# A minibinder for a Spo0A-like protein, one mutation at a time

The starting design is a helical minibinder of 72 residues that lays its second and third helices against the target, a sporulation initiation factor Spo0A-like protein from Frisingicoccus. Nothing here has been measured at the bench: the structures and all effects on binding are computed predictions.

Target sequence, possibly a single domain of the protein: MMSTLELKIREILLQARISKAYKGYPFLEYAIYLVIENESRLCHIYNEVYVKVAEHFGVAPTAVEKNLRTLRDAFWQNSGYEYFKEQCGVILYNRPFPREIIEILAEQVEKEMRKEQQ

Starting binder: NEQQKEEKARANIKEGKELIENDESDDPDDFEDLLKEALESADAEIRKEAVEILDRFYEKMMEKRRRRRQQQ

Predicted structure:
Amino acid sequence: MMSTLELKIREILLQARISKAYKGYPFLEYAIYLVIENESRLCHIYNEVYVKVAEHFGVAPTAVEKNLRTLRDAFWQNSGYEYFKEQCGVILYNRPFPREIIEILAEQVEKEMRKEQQ
Amino acid sequence: NEQQKEEKARANIKEGKELIENDESDDPDDFEDLLKEALESADAEIRKEAVEILDRFYEKMMEKRRRRRQQQ
């Protein structure tokens, strides 16, 4: 049985139209989880997020970063700008870093969980 | 060989530090690609140094982007 947090993360990724077919999907899902558990991990994204995701999935940290880049490009070319603007209230001038996607989506997950607990 | 890989990794770290100091890199993807061999080095000190300059690069980039970010 998945936790409420895990279900919300998947719901947000579905709303953002982020495809499960990308190798980076499970990496992004877990990265969001890690940041929600400890927001200070954003200050050292490679060592506190990418390395930990890599350990969890048994891959190299550079592979985590590369697959998140591929997912980021697909997201931005499809619905990313509109999703951030309309659903998250965030306007980005340039293509986001993967770190920015993780940060913005983690904030959106936390926002929606707070609303449902009220 | 292993010695050649270490020499290249150290050269790439030096180049990365210069790019940060001179503000000559605006593309995080290219910056990480430059550091890839250092990040994958068998030498833990080389890996640690690469991570440190990568973190400095990200902090610099996030500061620039904070000024362009808008909320509705």

On the binder's second helix, Asp29 and Asp33 form salt bridges with a basic patch around the target's Arg69. The binder's Glu32 lies against the target's Glu65, while its Leu39 and Glu40 meet the target's Thr62. On the third helix, Val51 and Leu54 rest on the target's Tyr46, and Tyr58 on the target's Ile45. Farther along, the binder's Met61, Met62 and Arg65 gather around the target's Phe97.

Each variant carries one mutation in the binder and is compared with the reference, the best design up to that point. The starting design is the first reference.

## Leucine 39 to tryptophan

What leucine 39 to tryptophan does to predicted binding is reduce it sharply. In the reference, Leu39 on the second helix fits against the target's Tyr46 and Thr62. With tryptophan there, the binder cannot be placed reliably on the target, so no new contacts can be described. A plausible inference is that the large, rigid indole ring needs more room than this site offers. Leucine stays.

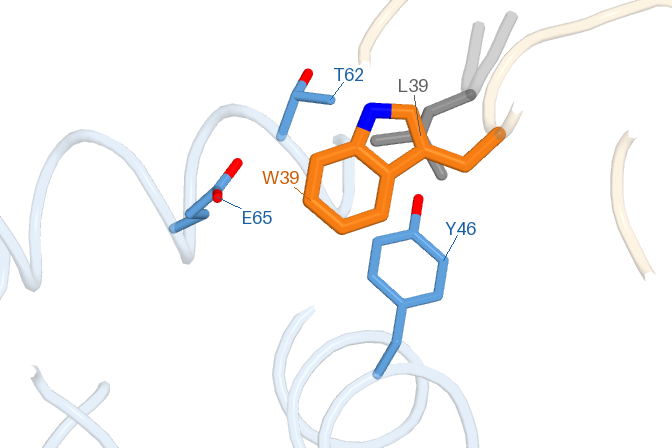
Leucine 39 to tryptophan beside the target's Tyr46, Thr62 and Glu65, with the old side chain in gray, the new one in orange and the target's residues in blue. Only one of the repeated predictions is pictured each time, with dashes for its possible hydrogen bonds; some don't hold up in repeat predictions, and the text doesn't count them.

## Aspartate 27 to histidine

The aspartate 27 to histidine variant looks like a step backward in the predictions. Asp27 lies in the loop before the binder's second helix and only grazes the target's Arg95, yet its replacement leaves the arrangement of the complex uncertain. So light a contact hardly explains the result. The aspartate may supply useful negative charge near the target's basic patch, or help shape its own loop. It is retained.

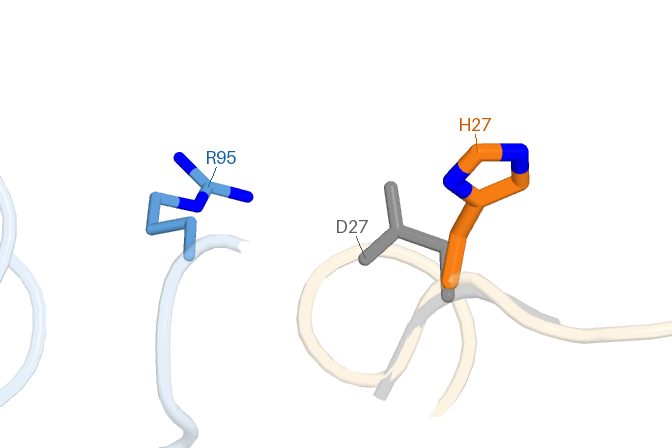
Aspartate 27 to histidine near the target's Arg95.

## Methionine 62 to histidine

With methionine 62 changed to histidine, predicted affinity is lower than that of the reference. Met62 extends from the binder's third helix across the target's Phe97, Arg99 and Glu100, whereas histidine keeps only the contact with Arg99. Methionine is flexible and nonpolar, able to follow both an aromatic ring and the carbon stems of charged side chains. A shorter, polar ring probably covers that surface less well, and the mutation is dropped.

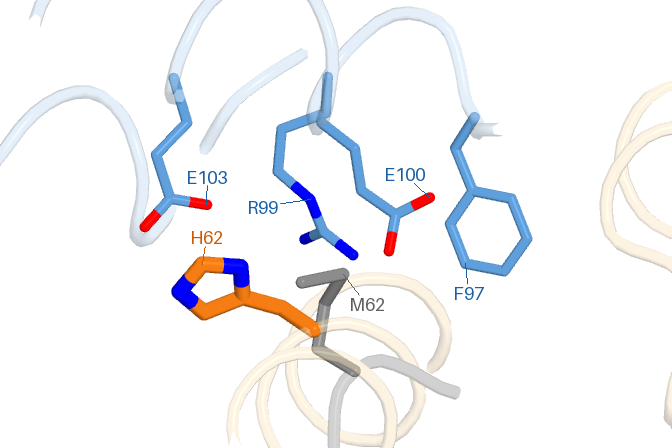
Methionine 62 to histidine among the target's Phe97, Arg99, Glu100 and Glu103.

## Glutamate 40 to leucine

With glutamate 40 to leucine, the computed affinity for the target stays about where it was. The binder's Glu40 both touches the target's Thr62 and hydrogen bonds to it; leucine keeps the touch but cannot make the bond. Elsewhere, the binder's Tyr58 gains the target's Arg99, while its Glu32 and Leu39 lose contact with Glu65 and Thr62, respectively, and its Arg65 loses a hydrogen bond to the backbone of the target's Arg95. The bond to Thr62 appears dispensable, perhaps because water can satisfy the same groups. The reference is unchanged.

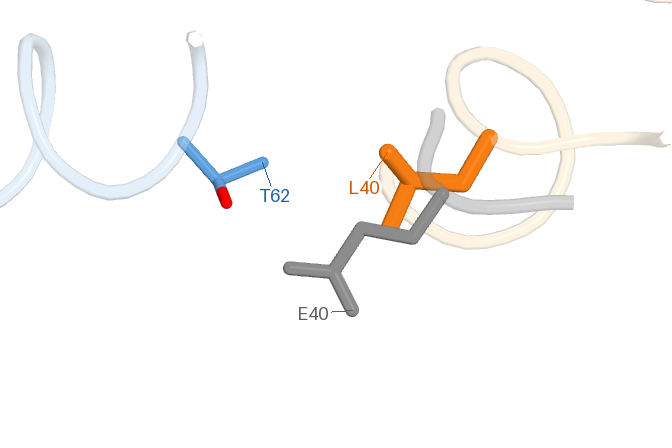
Glutamate 40 to leucine next to the target's Thr62.

## Tyrosine 58 to phenylalanine

Tyrosine 58 to phenylalanine does essentially nothing to predicted binding. The mutation removes a hydroxyl group from the binder's third helix, and the ring trades its contact with the target's Ile45 for one with Phe97. Both partners are hydrophobic, so one nonpolar contact may simply compensate for the other. The hydroxyl seems to contribute little, but with nothing gained the tyrosine remains.

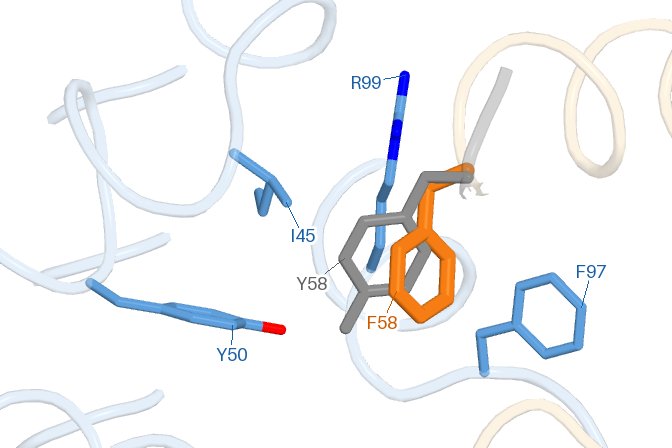
Tyrosine 58 to phenylalanine, with the target's Ile45, Tyr50, Phe97 and Arg99.

## Methionine 62 to tryptophan

In the predictions, methionine 62 to tryptophan comes out as a setback. The methionine's contacts with the target's Phe97, Arg99 and Glu100 give way to a complex too uncertain to interpret. Tryptophan offers ample nonpolar surface but, like histidine, presents it as a rigid plate. Together the results suggest that this site values a side chain that can bend. Methionine is kept.

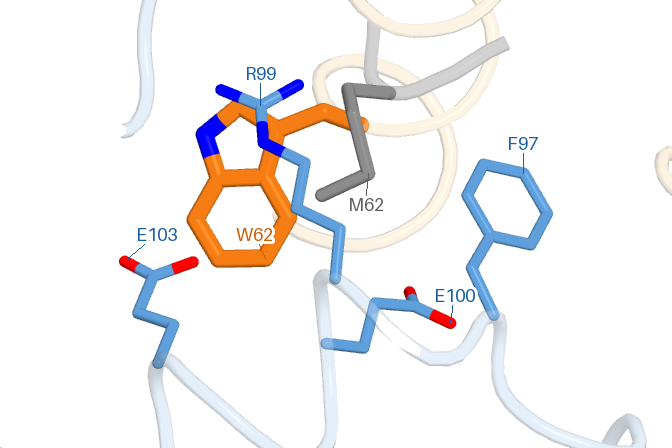
Methionine 62 to tryptophan, with the target's Phe97, Arg99, Glu100 and Glu103.

## Aspartate 29 to alanine

For the aspartate 29 to alanine variant, predicted affinity is far below that of the reference. Asp29, early in the binder's second helix, forms salt bridges with the target's Arg69, Arg72 and Arg95. Alanine can make none of them, and no dependable binding arrangement emerges. Although the aspartate also lies near the target's like-charged Glu65, attraction to the arginine cluster seems to outweigh that repulsion easily. Asp29 stays, as a likely electrostatic anchor.

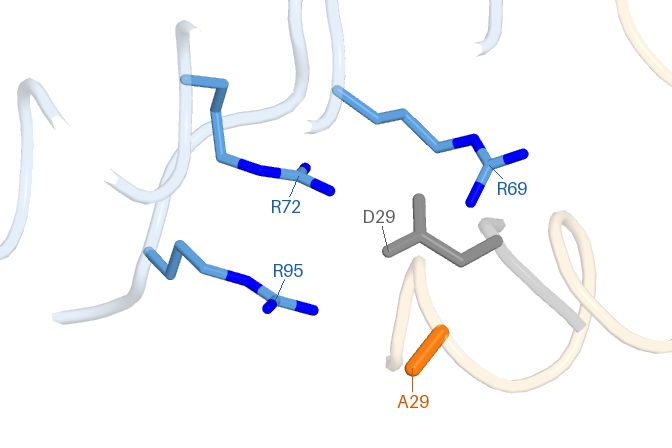
Aspartate 29 to alanine facing the target's Arg69, Arg72 and Arg95.

## Glutamate 32 to leucine

With glutamate 32 to leucine, the predicted affinity rises greatly. The binder's Glu32 holds its carboxylate close to that of the target's Glu65, with no salt bridge to offset the repulsion. Leucine still lies against Glu65 but brings no charge. The binder's Tyr58 also reaches the target's Arg99, while its Leu39 loses Thr62 and its Arg65 loses the backbone bond to Arg95.

Those secondary shifts also accompany the neutral mutation at position 40, so the likelier cause is local: an aliphatic side chain of suitable size replaces a repulsive charge. Acidic residues just one helical turn apart can thus play opposite roles. This variant becomes the reference.

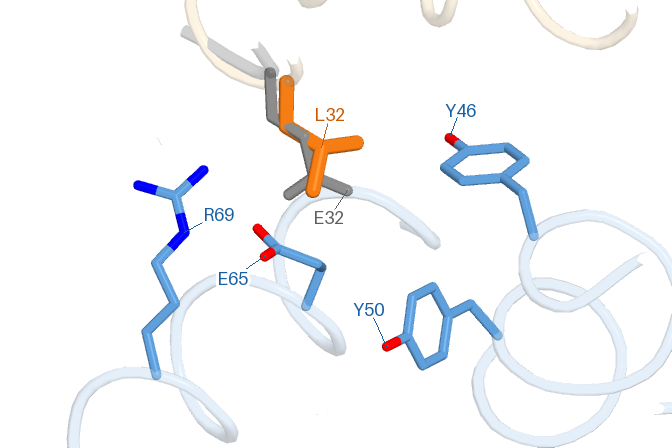
Glutamate 32 to leucine among the target's Tyr46, Tyr50, Glu65 and Arg69.

## Valine 51 to isoleucine

Valine 51 to isoleucine reduces predicted binding relative to the new reference. On the binder's third helix, either side chain touches the target's Tyr46 and Asn47, and the only addition is a contact between the binder's Asp55 and the target's His44. The contacts do not account for the decline, though the extra carbon may crowd an already filled space beside Tyr46. Valine is retained.

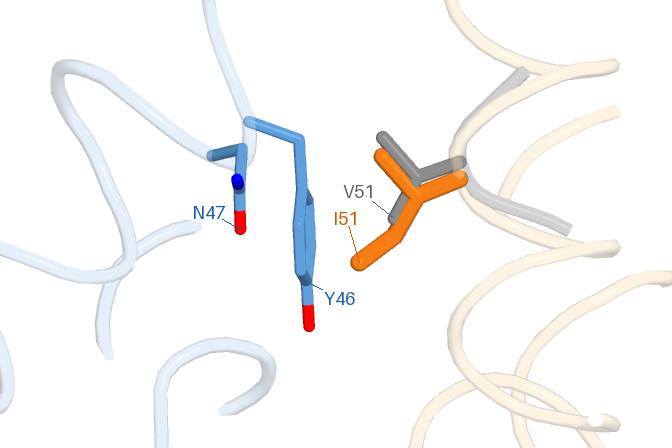
Valine 51 to isoleucine beside the target's Tyr46 and Asn47.

## Leucine 54 to valine

The leucine 54 to valine variant looks like an improvement in predicted binding. The smaller side chain, on the third helix, still touches the target's Tyr46, and neighboring binder residues make new contacts: Leu32 reaches Tyr46, and Leu39 regains Thr62. The binder's Asp55 exchanges a hydrogen bond to the target's His44 for close packing against it. Trimming position 54 may let both helices settle more snugly around Tyr46. This variant, carrying Leu32 and Val54, becomes the reference.

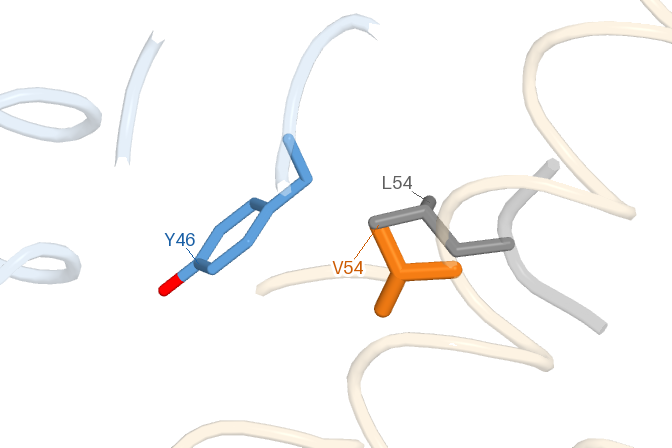
Leucine 54 to valine against the target's Tyr46.

## Leucine 32 to tyrosine

When leucine 32 is changed to tyrosine, predicted affinity drops far below the reference. Tyrosine touches the same target residues, Tyr46 and Glu65, and the only contact lost is a distant hydrogen bond from the binder's Arg68 to the target's Asn94. That hardly explains so large a fall. The long, rigid ring and its polar tip may fit poorly where leucine fits well, which would mean that being uncharged is not enough here. Leucine stays.

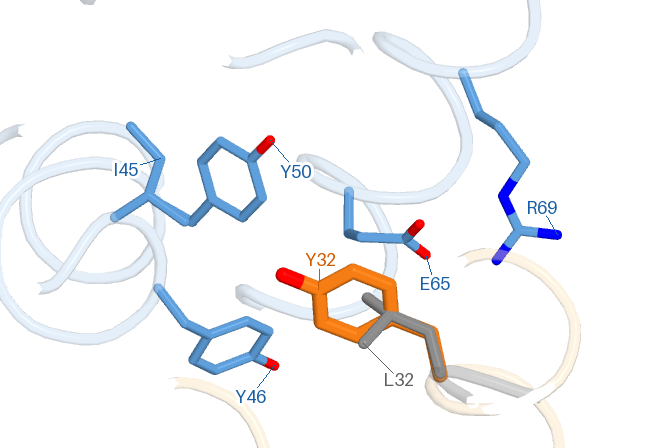
Leucine 32 to tyrosine, with the target's Ile45, Tyr46, Tyr50, Glu65 and Arg69.

## Methionine 62 to phenylalanine

With methionine 62 to phenylalanine, the modelled affinity falls. Like histidine, phenylalanine holds on to the target's Arg99 but loses Phe97 and Glu100. The binder's nearby Tyr58 shifts from the target's Phe97 and Arg99 to Tyr46, and its Glu59 leaves the target's Cys43. Since this ring is entirely nonpolar, shape is a better common explanation than polarity for the results at position 62. The mutation is not adopted.

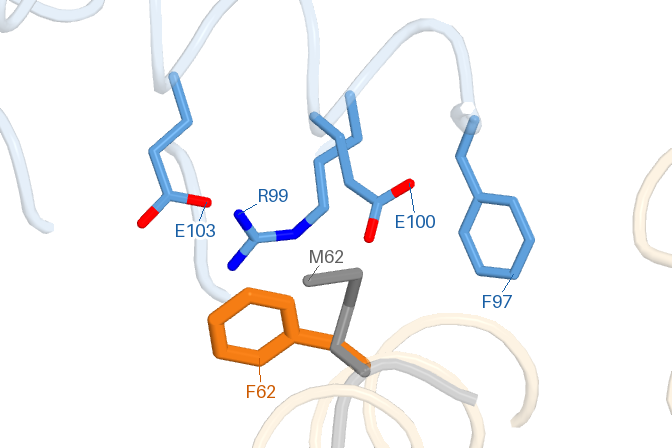
Methionine 62 to phenylalanine, with the target's Phe97, Arg99, Glu100 and Glu103.

## Lysine 36 to glutamate

The effect of lysine 36 to glutamate on predicted binding is negligible. Lys36, on the binder's second helix, has no persistent partner on the target. Glutamate forms a salt bridge with the target's Lys66, while the binder's Arg68 loses its bond to Asn94. A new ion pair often yields little, because both charges must give up some favorable contact with water, and that may be the case here. The reference keeps its lysine.

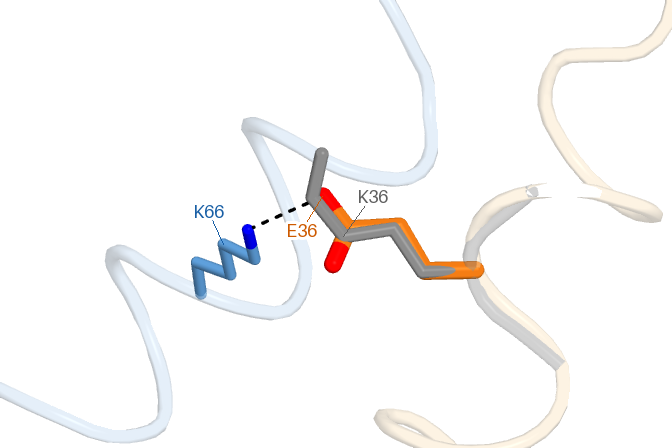
Lysine 36 to glutamate near the target's Lys66.

## Methionine 62 to tryptophan, with Leu32 and Val54

Introduced into the current reference, methionine 62 to tryptophan looks like a step backward for predicted binding. This time the complex can be interpreted: the indole lies on the target's Arg99, Glu100 and Glu103 but misses Phe97. The binder's Tyr58 again trades Arg99 for Tyr46, and its Glu59 and Arg68 lose the target's Cys43 and Asn94. Reaching Glu103 apparently does not repay these losses. Each ring that can be placed at position 62 gives up Phe97, and methionine remains.

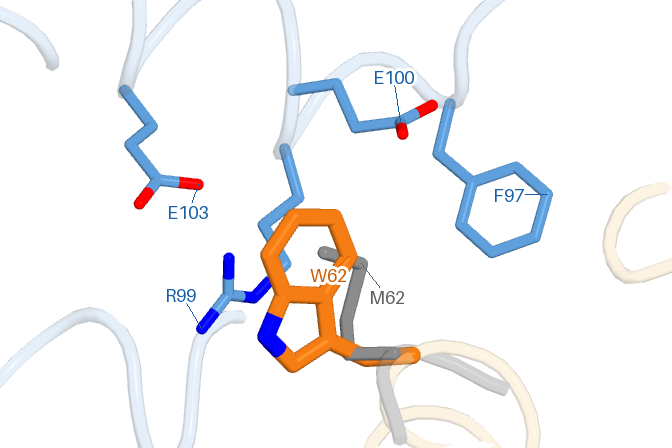
Methionine 62 to tryptophan in the current reference, with the target's Phe97, Arg99, Glu100 and Glu103.

## Valine 51 to isoleucine, with Leu32 and Val54

In this background, valine 51 to isoleucine leaves predicted affinity level with the reference. Isoleucine preserves the contacts with the target's Tyr46 and Asn47, and only the bond from the binder's Arg68 to Asn94 disappears. The same mutation is unfavorable when the binder has Leu54, so the smaller Val54, a helical turn away, may leave room for the extra carbon. With no benefit to show, isoleucine is not carried forward.

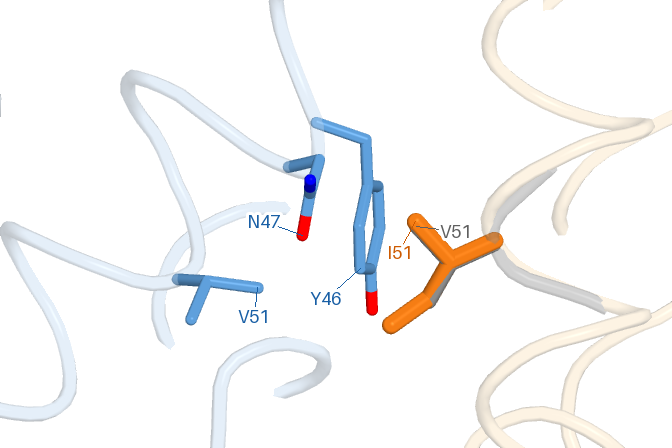
The binder's valine 51 to isoleucine mutation, with the target's Tyr46, Asn47 and Val51.

## Valine 54 to threonine

With valine 54 to threonine, the expected affinity holds steady. Threonine has nearly the shape of valine, with a hydroxyl in place of one methyl group, and it maintains the contact with the target's Tyr46. The binder's Arg68 again loses Asn94, a bond that seems to matter little. Since valine outperforms leucine and threonine matches valine, compact shape appears more important here than strict hydrophobicity. Val54 stays.

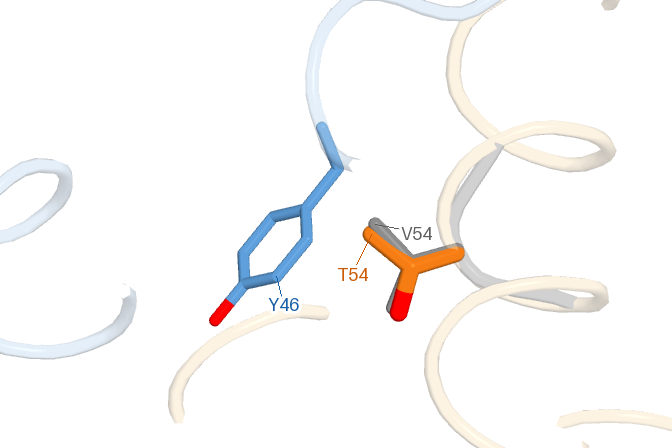
Valine 54 to threonine against the target's Tyr46.

## Leucine 32 to methionine

Leucine 32 to methionine makes no real difference to predicted binding. Methionine lies against the target's Tyr46 and Glu65 just as leucine does, and the rest of the interface is undisturbed. The series at this position suggests a preference for a nonpolar, nonaromatic side chain of moderate size, which avoids both the charge of glutamate and the bulk of tyrosine. The reference retains leucine.

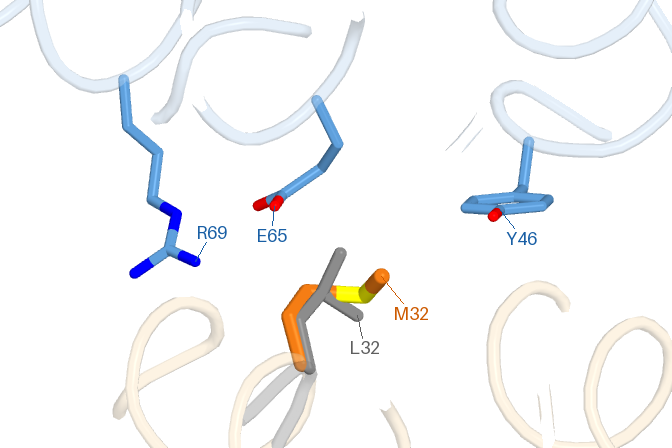
Leucine 32 to methionine, with the target's Tyr46, Glu65 and Arg69.

## Glutamine 72 to methionine

The glutamine 72 to methionine variant looks like a draw in the predictions. Gln72, at the binder's C-terminus, makes no lasting contact, whereas methionine reaches the target's Tyr93. Chain ends tend to be mobile, and the cost of pinning one down may cancel a small hydrophobic gain. The mutation is left out.

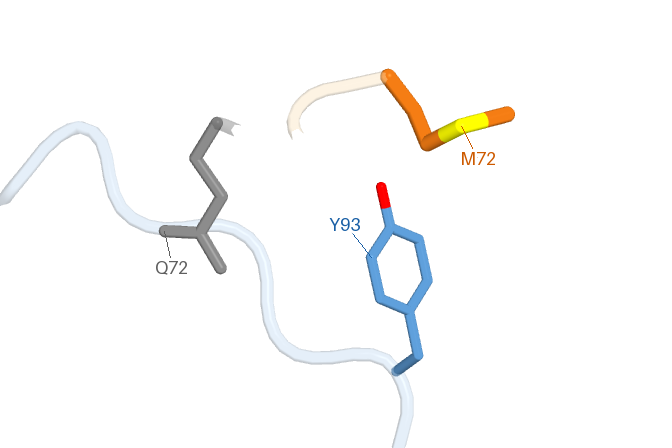
Glutamine 72 to methionine near the target's Tyr93, with the old binder superimposed on the new pose.

## The final design

The best design overall carries two mutations, glutamate 32 to leucine and leucine 54 to valine. Its interface is modelled with confidence, and it is predicted to bind far better than the starting design.

Final binder: NEQQKEEKARANIKEGKELIENDESDDPDDFLDLLKEALESADAEIRKEAVEIVDRFYEKMMEKRRRRRQQQ

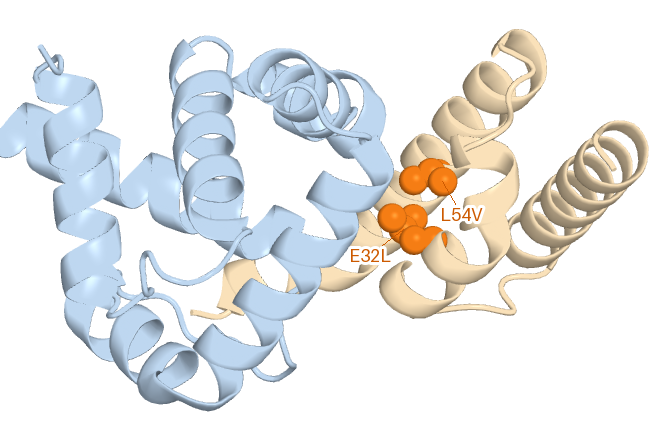
The final complex, with the target in pale blue, the binder in pale orange and the side chains that differ from the start as orange spheres.

## What this target asks of a binder

The predictions favor an acidic side chain at binder position 29, facing the target's Arg69, Arg72 and Arg95, along with the aspartate at 27. Close by, opposite the target's Glu65, they favor leucine or methionine at position 32 and strongly disfavor glutamate and tyrosine.

Around the target's Tyr46, modest side chains fare best: leucine rather than tryptophan at binder position 39, valine or threonine at 54, and valine at 51, where isoleucine is tolerated alongside Val54. The target's Phe97 is best served by a flexible methionine at binder position 62, where every ring tried lowers predicted affinity, while position 58 accepts either tyrosine or phenylalanine.

In the final model, the binder's Asp33 also pairs with the target's Arg69, its Asp55 hydrogen bonds to the target's backbone from Ile45 to Asn47, and its Arg65 and Arg69 pair with the target's Glu100, though no variant tests these positions. New contacts from binder positions 36 and 72 bring no predicted gain. Overall, the predictions favor matching the arginine cluster with negative charge, keeping glutamate out of the position opposite Glu65, and avoiding added bulk around Tyr46 and Phe97.